# Side-chain swaps in a nanobody against a HigA family antidote protein

The target was a HigA family addiction module antidote protein from Pseudomonadota.

Target sequence: MMNGNPLLAGLPPVHPGAILREDILPGVDLPKTEVARRLGVSRQTLYDLLDQKQPVTPQMALRLGRLFGNSAEFWANLQRDFDLRTLEVSMAAELAAIEPVAA

Starting nanobody, numbered sequentially like the target: QVQLQESGGGLVQAGGSLRLSCAASGYTSKFLLAGWYRQAPGKEREFVAAILFARFTQYADSVKGRFTISRDNAKNTVYLQMNSLKPEDTAVYYCAALLNRDGKDYSYWGQGTQVTVSS

Modelled complex:
């Protein structure tokens, strides 16, 4: 039985910006400045995403889904998975200090 | 209704090669993510390889350098080239894909194909 989106759960975590930079953009014949213009964002906003300095927000997920013909859900789920799995490591000590409540 | 159909499994001696194919039939659209998982007897299903869109690939550590995932968009087909096969690779291999239909993502699984590697 599949859990929610089990294909994503089975992958090593990947920032959506890496997929944009290494997979999507090389397959389109547009300069990055034109991609930013069509997305309706600044060039710096696009570059920050491609450099993995900014997350895919829900607003960006909608823009990316519209422009590239994939789902906003796909982008949002990638970012959520990356964030949770990355934070789980970096916050391990903080999380261990939280005592679970009784059921 | 979309169905995934695996082919290419079989019996092979250790060190040999097989190429698995996974074709989408029915209503077809671009794969958002396609991948291969495997399940050996008595074990949990485990990730083998995935391809996102056209070229971004990921592999389980146990198969890196030996297996290659690829896709042919014109045929709506995903492939797994398995080289240098080991008895430990013996399993049922399942194709899985995430497809966008009408703005929503749906997951599909194939029925599996047996790969048996003899020593």
């Amino acid at each position: 039985m599949m859990n929610g989106n089990p294909l994503l759960a089975g992958l090593p975590p990947v920032h959506p910006g890496a997929i944009l930079r290494e997979d999507i953009l090389p397959g389109v014949d547009l300069p990055k400045t034109e991609v930013a213009r069509r997305l309706g964002v600044s060039r710096q906003t696009l570059y920050d995403l491609l450099d993995q300095k900014q997350p895919v927000t829900p607003q960006m997920a909608l823009r990316l889904g519209r422009l590239f013909g994939n789902s906003a859900e796909f982008w949002a789920n990638l970012q959520r998975d990356f964030d949770l799995r990355t934070l789980e490591v970096s916050m391990a000590a903080e999380l261990a200090a939280i005592e679970p409540v009784a059921a | 209704q979309v169905q995934l159909q695996e082919s290419g499994g079989g019996l092979v001696q250790a060190g040999g090669s097989l190429r698995l194919s996974c074709a989408a039939s029915g209503y077809t659209s671009k794969f958002l993510l396609a991948g291969w998982y495997r399940q050996a007897p008595g074990k949990e299903r485990e990730f083998v390889a995935a391809i996102l869109f056209a070229r971004f690939t990921q592999y389980a550590d146990s198969v890196k350098g030996r297996f290659t995932i690829s896709r042919d968009n014109a045929k709506n087909t995903v492939y797994l080239q398995m080289n240098s096969l080991k008895p430990e690779d013996t399993a049922v291999y399942y194709c899985a894909a995430l497809l966008n239909r009408d703005g929503k993502d749906y997951s599909y699984w194939g029925q599996g194909t047996q790969v048996t590697v003899s020593s």

Every structure and every effect on binding described here came from computation, not from experiment.

## p.Leu33His + p.Phe53Val

Against the starting design, the p.Leu33His + p.Phe53Val variant lost on predicted affinity. Binder Leu33, in CDR1, had rested against target Leu7 and Leu11, while Phe53, in CDR2, had nestled among target Ile19, Ile24, Asn70 and Phe74. The variant could not be placed reliably on the target, so its contacts were unknown. A polar histidine and a much smaller valine could each have disturbed these largely hydrophobic contacts, but their effects could not be separated. The starting sequence remained the working design.

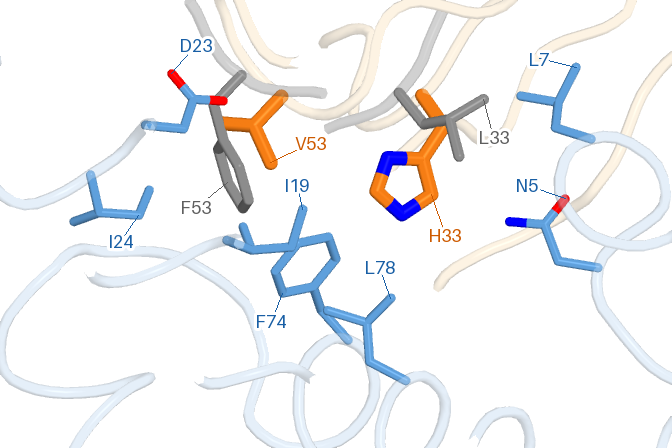
The p.Leu33His + p.Phe53Val swaps, with old side chains in gray, new ones in orange and target residues, including Leu7, Ile19, Ile24 and Phe74, in blue. Dashes in these pictures mark polar contacts in a single prediction; the description keeps to bonds found in a majority of the models.

## p.Arg55His

All told, the p.Arg55His variant was predicted to bind about as strongly as the working design. Arg55, in CDR2, had formed a salt bridge with target Asp23 and a hydrogen bond to that residue's backbone. Histidine gave up both but bonded to the backbone of target Glu22, while keeping the packing and the bond from its own main chain to Asp23. Binder Phe56 also gained contact with target Ala18. The salt bridge therefore appeared replaceable, although the swap was not kept.

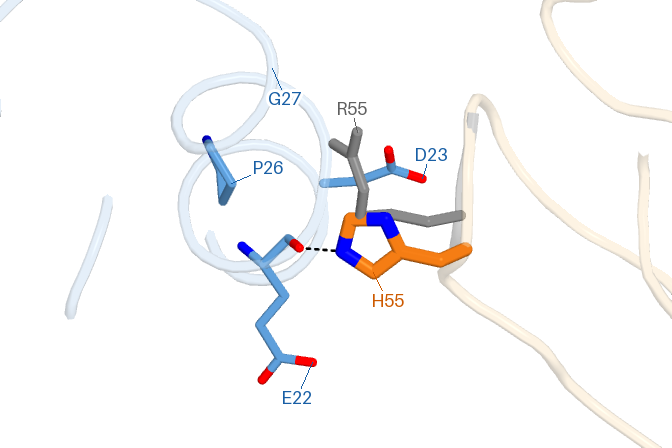
The p.Arg55His swap beside target Glu22, Asp23, Pro26 and Gly27.

## p.Phe53Thr + p.Ala54Asn

The p.Phe53Thr + p.Ala54Asn variant was modelled as a likely looser binder and was discarded. In CDR2, Phe53 had lain against target Ile19, Ile24, Asn70 and Phe74, and the Ala54 backbone had hydrogen-bonded to target Asp23. No dependable arrangement of the new complex emerged. Both variants that shrank Phe53 had fared worse, suggesting that this site needed a large hydrophobic group, though neither changed it alone.

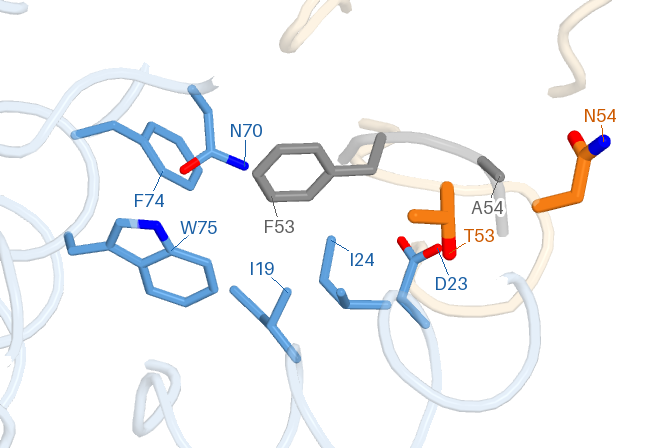
The p.Phe53Thr + p.Ala54Asn variant laid onto the working design's pose, near target Ile19, Asp23, Ile24 and Phe74.

## p.Ser29Gly + p.Leu99Ile

According to the prediction, p.Ser29Gly + p.Leu99Ile made the binder better at holding the target, and both swaps entered the working design. Neither position 29 in CDR1 nor position 99 in CDR3 touched the target consistently, before or after. New packing appeared elsewhere: binder Leu32 met target Ser71, binder Phe56 met target Ala18, and binder Asp105 met target Glu73. Glycine permits more backbone conformations and β-branched isoleucine fewer, so the loops may have settled differently. Neither swap could be credited individually.

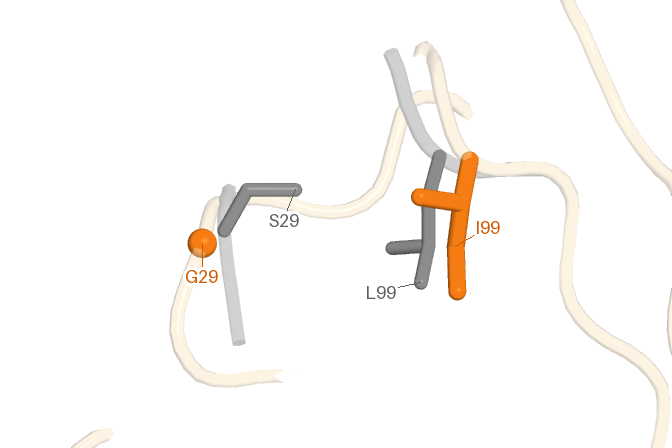
The p.Ser29Gly + p.Leu99Ile swaps, with no target residue close enough to be drawn.

## p.Lys104Arg

Against the working design, the p.Lys104Arg variant tied on predicted affinity and was not adopted. Lys104, in CDR3, had only grazed target Glu73, and arginine did the same. Exchanging one long, positively charged side chain for another at the edge of the interface apparently changed little.

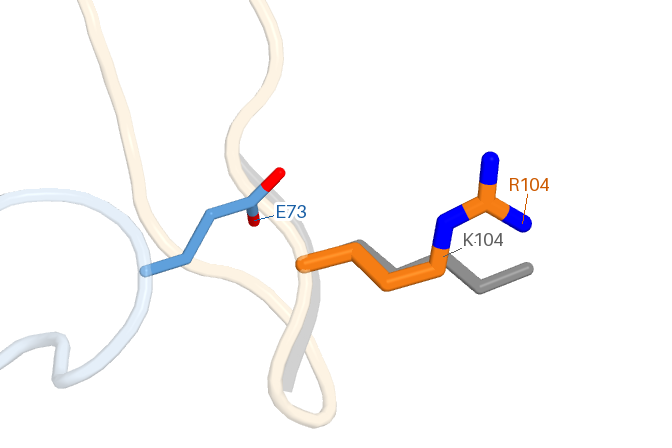
The p.Lys104Arg swap near target Glu73.

## p.Asp105Glu

Overall, the p.Asp105Glu variant was computed to bind the target more weakly. Asp105, in CDR3, had hydrogen-bonded to target Ser71, to the backbone of target Phe74 and, through its own backbone, to target Glu73. The longer glutamate kept the Phe74 bond, packed against that residue and reached target Asn5 and Asn77, but lost the bonds to Ser71 and Glu73. Its negative charge still lay close to that of Glu73. The new hydrogen bonds seemingly did not make up for those available to the shorter aspartate, which was retained.

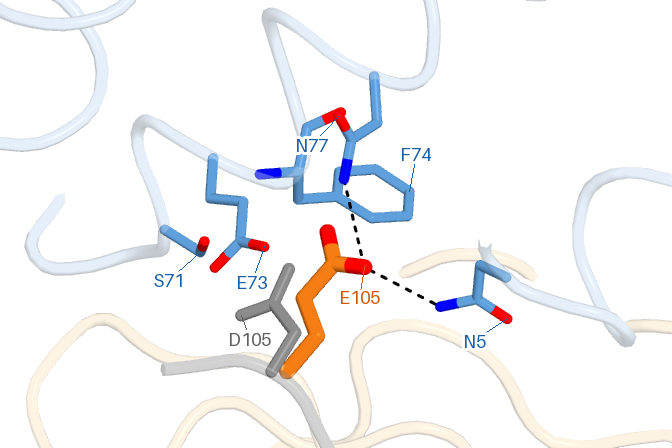
The p.Asp105Glu swap among target Asn5, Ser71, Glu73, Phe74 and Asn77.

## p.Phe56Val

With p.Phe56Val, the binder was expected to be looser than the working design. Phe56, in CDR2, had spanned target Val14 and the helical residues Ala18, Ile19, Glu22 and Asp23, with a main-chain hydrogen bond to Asp23. Valine reached only Ile19. Elsewhere, binder Phe53 lost target Trp75, and binder Leu32 and Asn100 lost target Ser71. Valine was probably too small to cover the helix surface as the aromatic ring had, and Phe56 stayed.

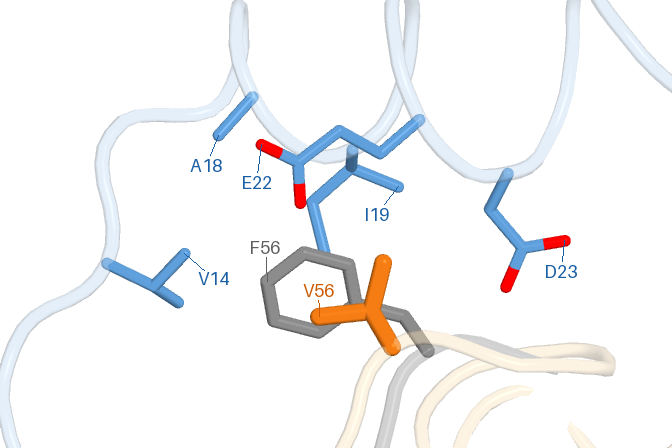
The p.Phe56Val swap against target Val14, Ala18, Ile19, Glu22 and Asp23.

## p.Asn100Ser

In the prediction, p.Asn100Ser left the binder worse at holding the target. Asn100, in CDR3, had packed against target Ser71, whereas the shorter serine only brushed target Asn70 and Ser71. Binder Leu32 also lost its contact with Ser71. New packing of binder Leu98 on target Leu8 and binder Asp105 on target Phe74 apparently did not offset the poorer fit to this loop. The swap was dropped.

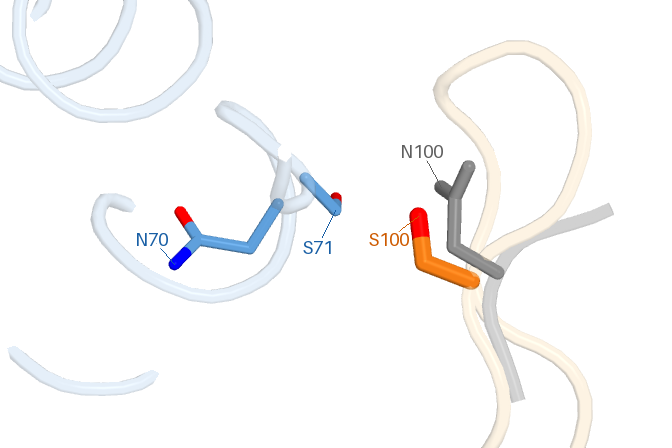
The p.Asn100Ser swap beside target Asn70 and Ser71.

## p.Leu32Trp

Compared with the working design, the p.Leu32Trp variant lost on modelled affinity and was set aside. Leu32, in CDR1, had touched target Ser71 and Phe74, but tryptophan lay against target Asn70 instead. Binder Asp105 also lost its packing and backbone hydrogen bond with target Glu73, although their like charges were no longer close. The indole ring may have been too bulky for the space leucine had occupied.

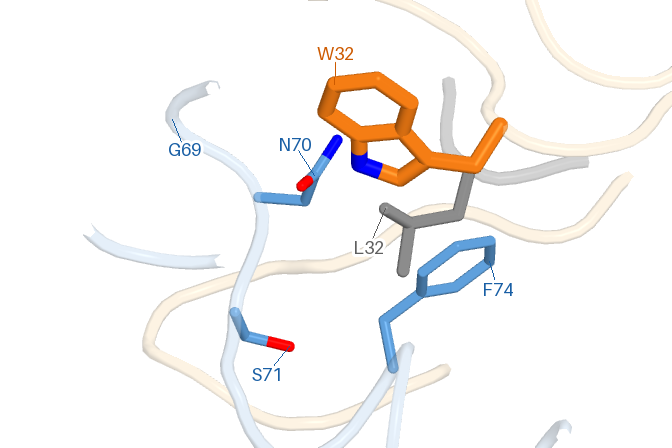
The p.Leu32Trp swap near target Gly69, Asn70, Ser71 and Phe74.

## p.Asn100Gln

All told, the p.Asn100Gln variant was predicted to bind more weakly. Like asparagine, glutamine packed against target Ser71, and it added a hydrogen bond to that residue's backbone and contact with target Asn70. However, binder Leu32 lost Ser71 and binder Asp105 stopped packing against target Glu73. Since both a shorter and a longer polar side chain had fared worse, asparagine may have been the size that best accommodated its neighbours. It stayed in the working design.

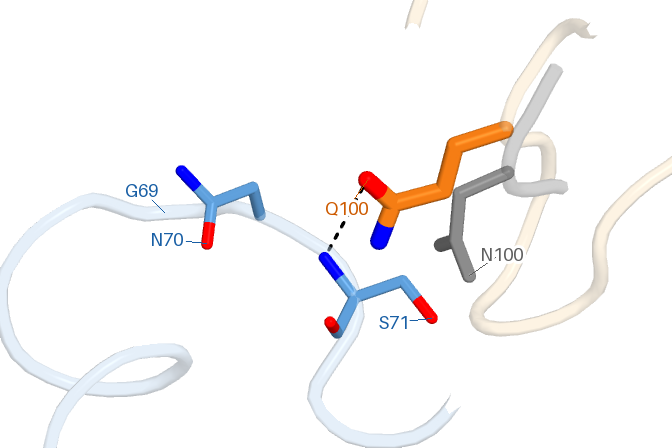
The p.Asn100Gln swap beside target Gly69, Asn70 and Ser71.

## p.Ser107Asp

The computed outcome for p.Ser107Asp was a likely looser binder, and the swap was rejected. Ser107, in CDR3, had made only glancing contact with Gly4, Pro6 and Leu7 in the target's N-terminal loop. Aspartate packed against Pro6, while binder Leu32 shifted from target Ser71 to Asn70 and binder Gln58 gained target Leu11. Placing a charge against a nonpolar surface without a partner may have carried a desolvation cost.

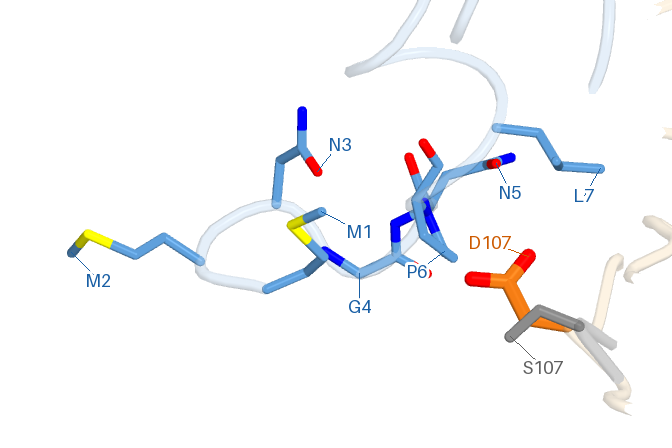
The p.Ser107Asp swap alongside the target's N-terminal residues, Met1 to Leu7.

## p.Leu32Asp

According to the prediction, p.Leu32Asp made the binder no better or worse at holding the target. Aspartate preserved leucine's contact with target Phe74, packed against target Asn70 and hydrogen-bonded to target Asn70 and Ser71. Binder Asn100 gained a bond to the backbone of target Gly69, and binder Leu98 reached target Leu7 and Leu8. Binder Asp105, however, lost its packing on target Glu73 and its bond to the Phe74 backbone. Gains and losses appeared to cancel at this partly polar site, and Leu32 was kept.

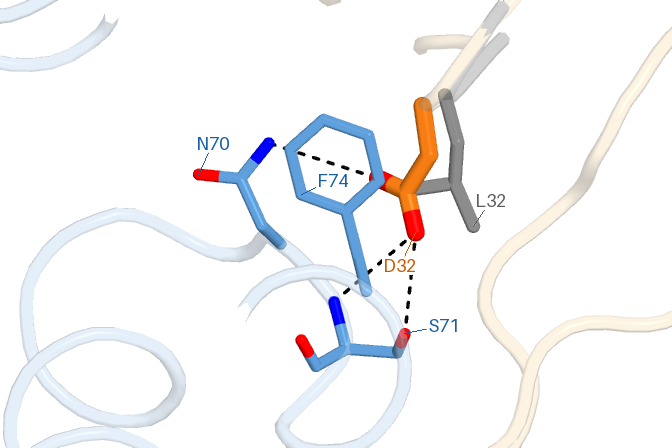
The p.Leu32Asp swap with target Asn70, Ser71 and Phe74.

## p.Leu32Ile

Against the working design, the p.Leu32Ile variant fell behind on predicted affinity and was not kept. Isoleucine retained target Phe74 but not Ser71. Binder Leu33 lost target Leu7, binder Leu98 traded target Phe74 for Leu8, and binder Asp105 lost its backbone bond to target Glu73. Branching nearer the main chain may have unsettled the surrounding packing. Of the residues tried here, only leucine and aspartate engaged both Ser71 and Phe74, suggesting that shape mattered more than hydrophobicity.

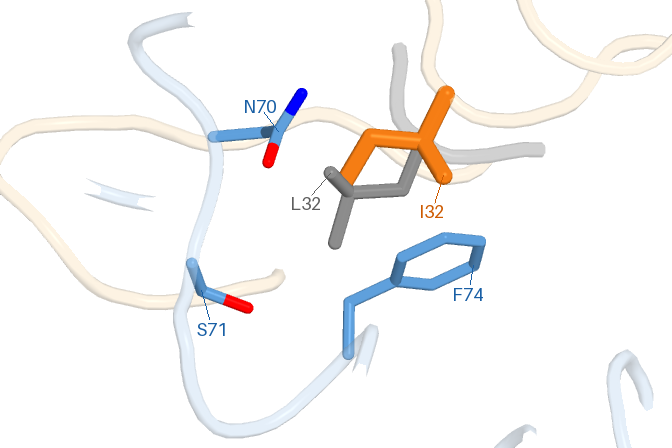
The p.Leu32Ile swap with target Asn70, Ser71 and Phe74.

## p.Lys104Arg + p.Asp105Glu

Taken together, p.Lys104Arg + p.Asp105Glu gave weaker predicted binding, and the working design stood. Arg104, like lysine, scarcely reached target Glu73. Glu105 again exchanged the hydrogen bond to target Ser71 for bonds to target Asn5 and Asn77, but this time kept the backbone bond to Glu73. The earlier single swaps pointed to glutamate as the likely cause, and the missing Ser71 bond was common to both glutamate variants.

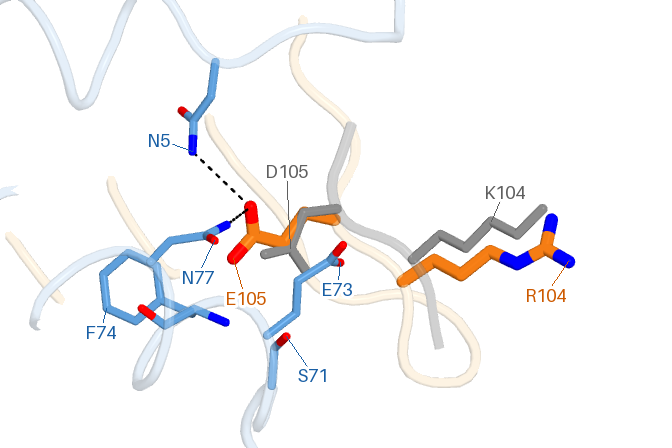
The p.Lys104Arg + p.Asp105Glu swaps among target Asn5, Ser71, Glu73, Phe74 and Asn77.

## p.Tyr106Arg

The p.Tyr106Arg variant was modelled as a likely tighter binder and became the working design. Neither tyrosine nor arginine at this CDR3 position made lasting contact with the target. The only gain was packing between binder Leu98 and target Leu7. An indirect effect on the loop was possible, but the contacts did not clearly explain the result.

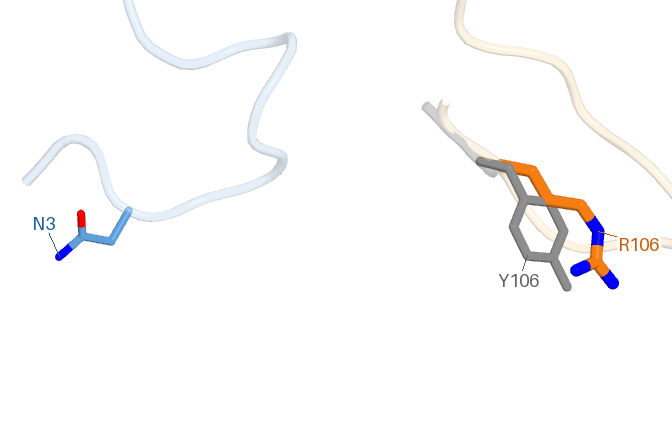
The p.Tyr106Arg swap near target Asn3.

## p.Arg55Leu

By the prediction, p.Arg55Leu made the binder worse at holding the target, so Arg55 remained. Leucine preserved the packing and main-chain hydrogen bond with target Asp23, but could form neither the salt bridge nor arginine's bond to the target backbone. Binder Leu98 also lost target Leu7. Because histidine had earlier been tolerated without a salt bridge, the likelier requirement here was a side chain able to donate a hydrogen bond.

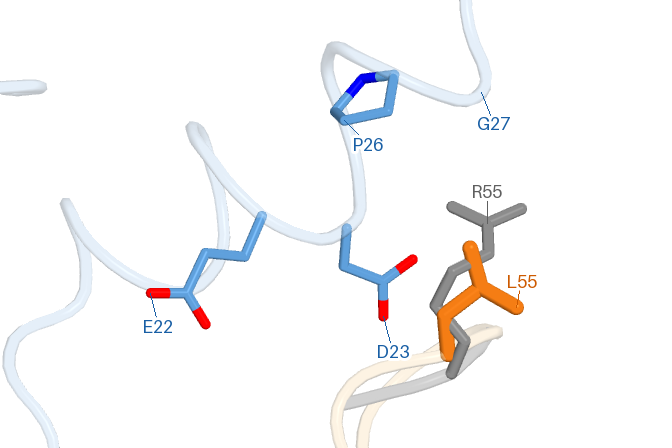
The p.Arg55Leu swap beside target Glu22, Asp23, Pro26 and Gly27.

## p.Leu52Phe

Against the working design, the p.Leu52Phe variant won on predicted affinity and was carried forward. Leu52, in CDR2, had rested on target Leu11. Phenylalanine instead reached target Val14, Ile19 and Phe74, linking hydrophobic residues from separate parts of the chain. Next to it, binder Phe53 gained packing and a backbone hydrogen bond with target Asp23, and binder Arg55 met target Pro26. The larger ring probably filled the nonpolar space more completely and helped seat CDR2.

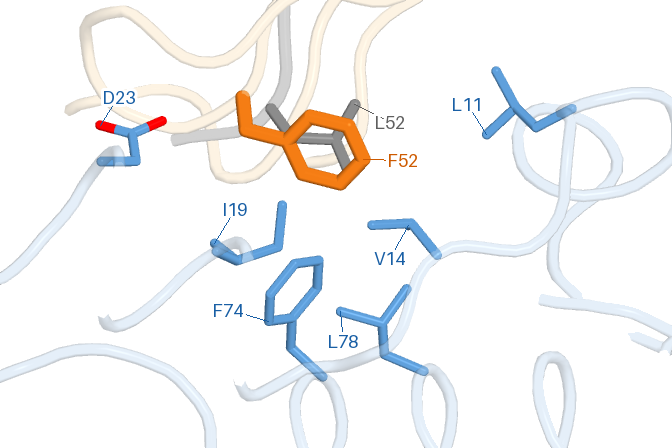
The p.Leu52Phe swap among target Leu11, Val14, Ile19, Asp23, Phe74 and Leu78.

## p.Ala96Val

All told, the p.Ala96Val variant was expected to bind about the same and was not adopted. Ala96, at the base of CDR3, had lain just within reach of target Leu7, and valine made no persistent contact. Binder Phe53 lost its backbone bond to target Asp23 without an evident cost. The extra bulk apparently offered the target no useful surface.

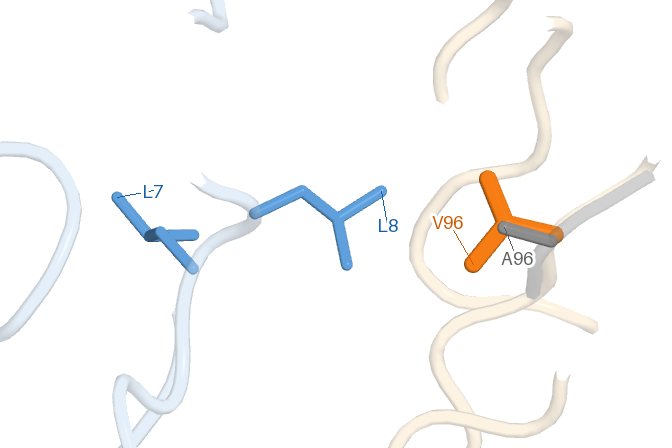
The p.Ala96Val swap near target Leu7 and Leu8.

## The design with p.Ser29Gly + p.Leu52Phe + p.Leu99Ile + p.Tyr106Arg

The best design overall carried these four swaps. Its predicted binding was far better than that of the starting nanobody, and its interface was modelled with confidence.

Final sequence: QVQLQESGGGLVQAGGSLRLSCAASGYTGKFLLAGWYRQAPGKEREFVAAIFFARFTQYADSVKGRFTISRDNAKNTVYLQMNSLKPEDTAVYYCAALINRDGKDRSYWGQGTQVTVSS

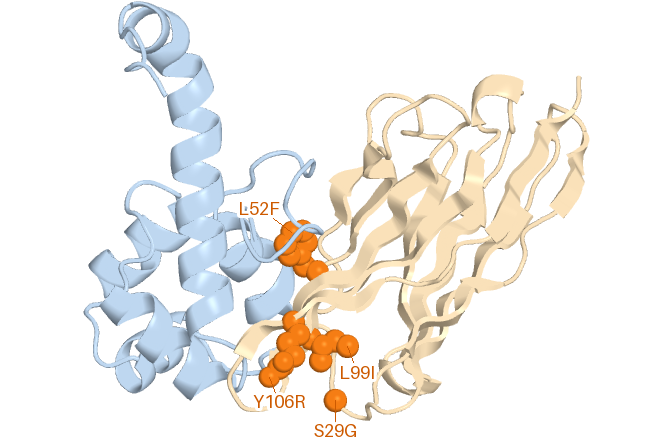
The whole final complex, with the target in pale blue, the binder in pale orange and the side chains that differ from the start as orange spheres.

The predictions favored an aromatic CDR2, with Phe52, Phe53 and Phe56 covering the hydrophobic surface around target Val14, Ile19, Ile24 and Phe74. The backbone of binder residues 53 to 56 hydrogen-bonded to target Asp23, and position 55 did best with a donor such as arginine or histidine. Binder Leu33 and the framework residues Tyr37, Phe47, Gln58 and Trp109 held the target's loop from Pro6 to Pro12, although none was varied alone.

Around target Ser71 and Phe74, the predictions favored closely matched size and shape: leucine or aspartate at binder position 32, asparagine at 100 and aspartate at 105. Away from direct contact, they favored binder Arg106 and the pair Gly29 and Ile99. They disfavored shrinking the CDR2 aromatics, most clearly Phe56, along with leucine at 55, tryptophan or isoleucine at 32, a shorter or longer side chain at 100, glutamate at 105 and aspartate at 107.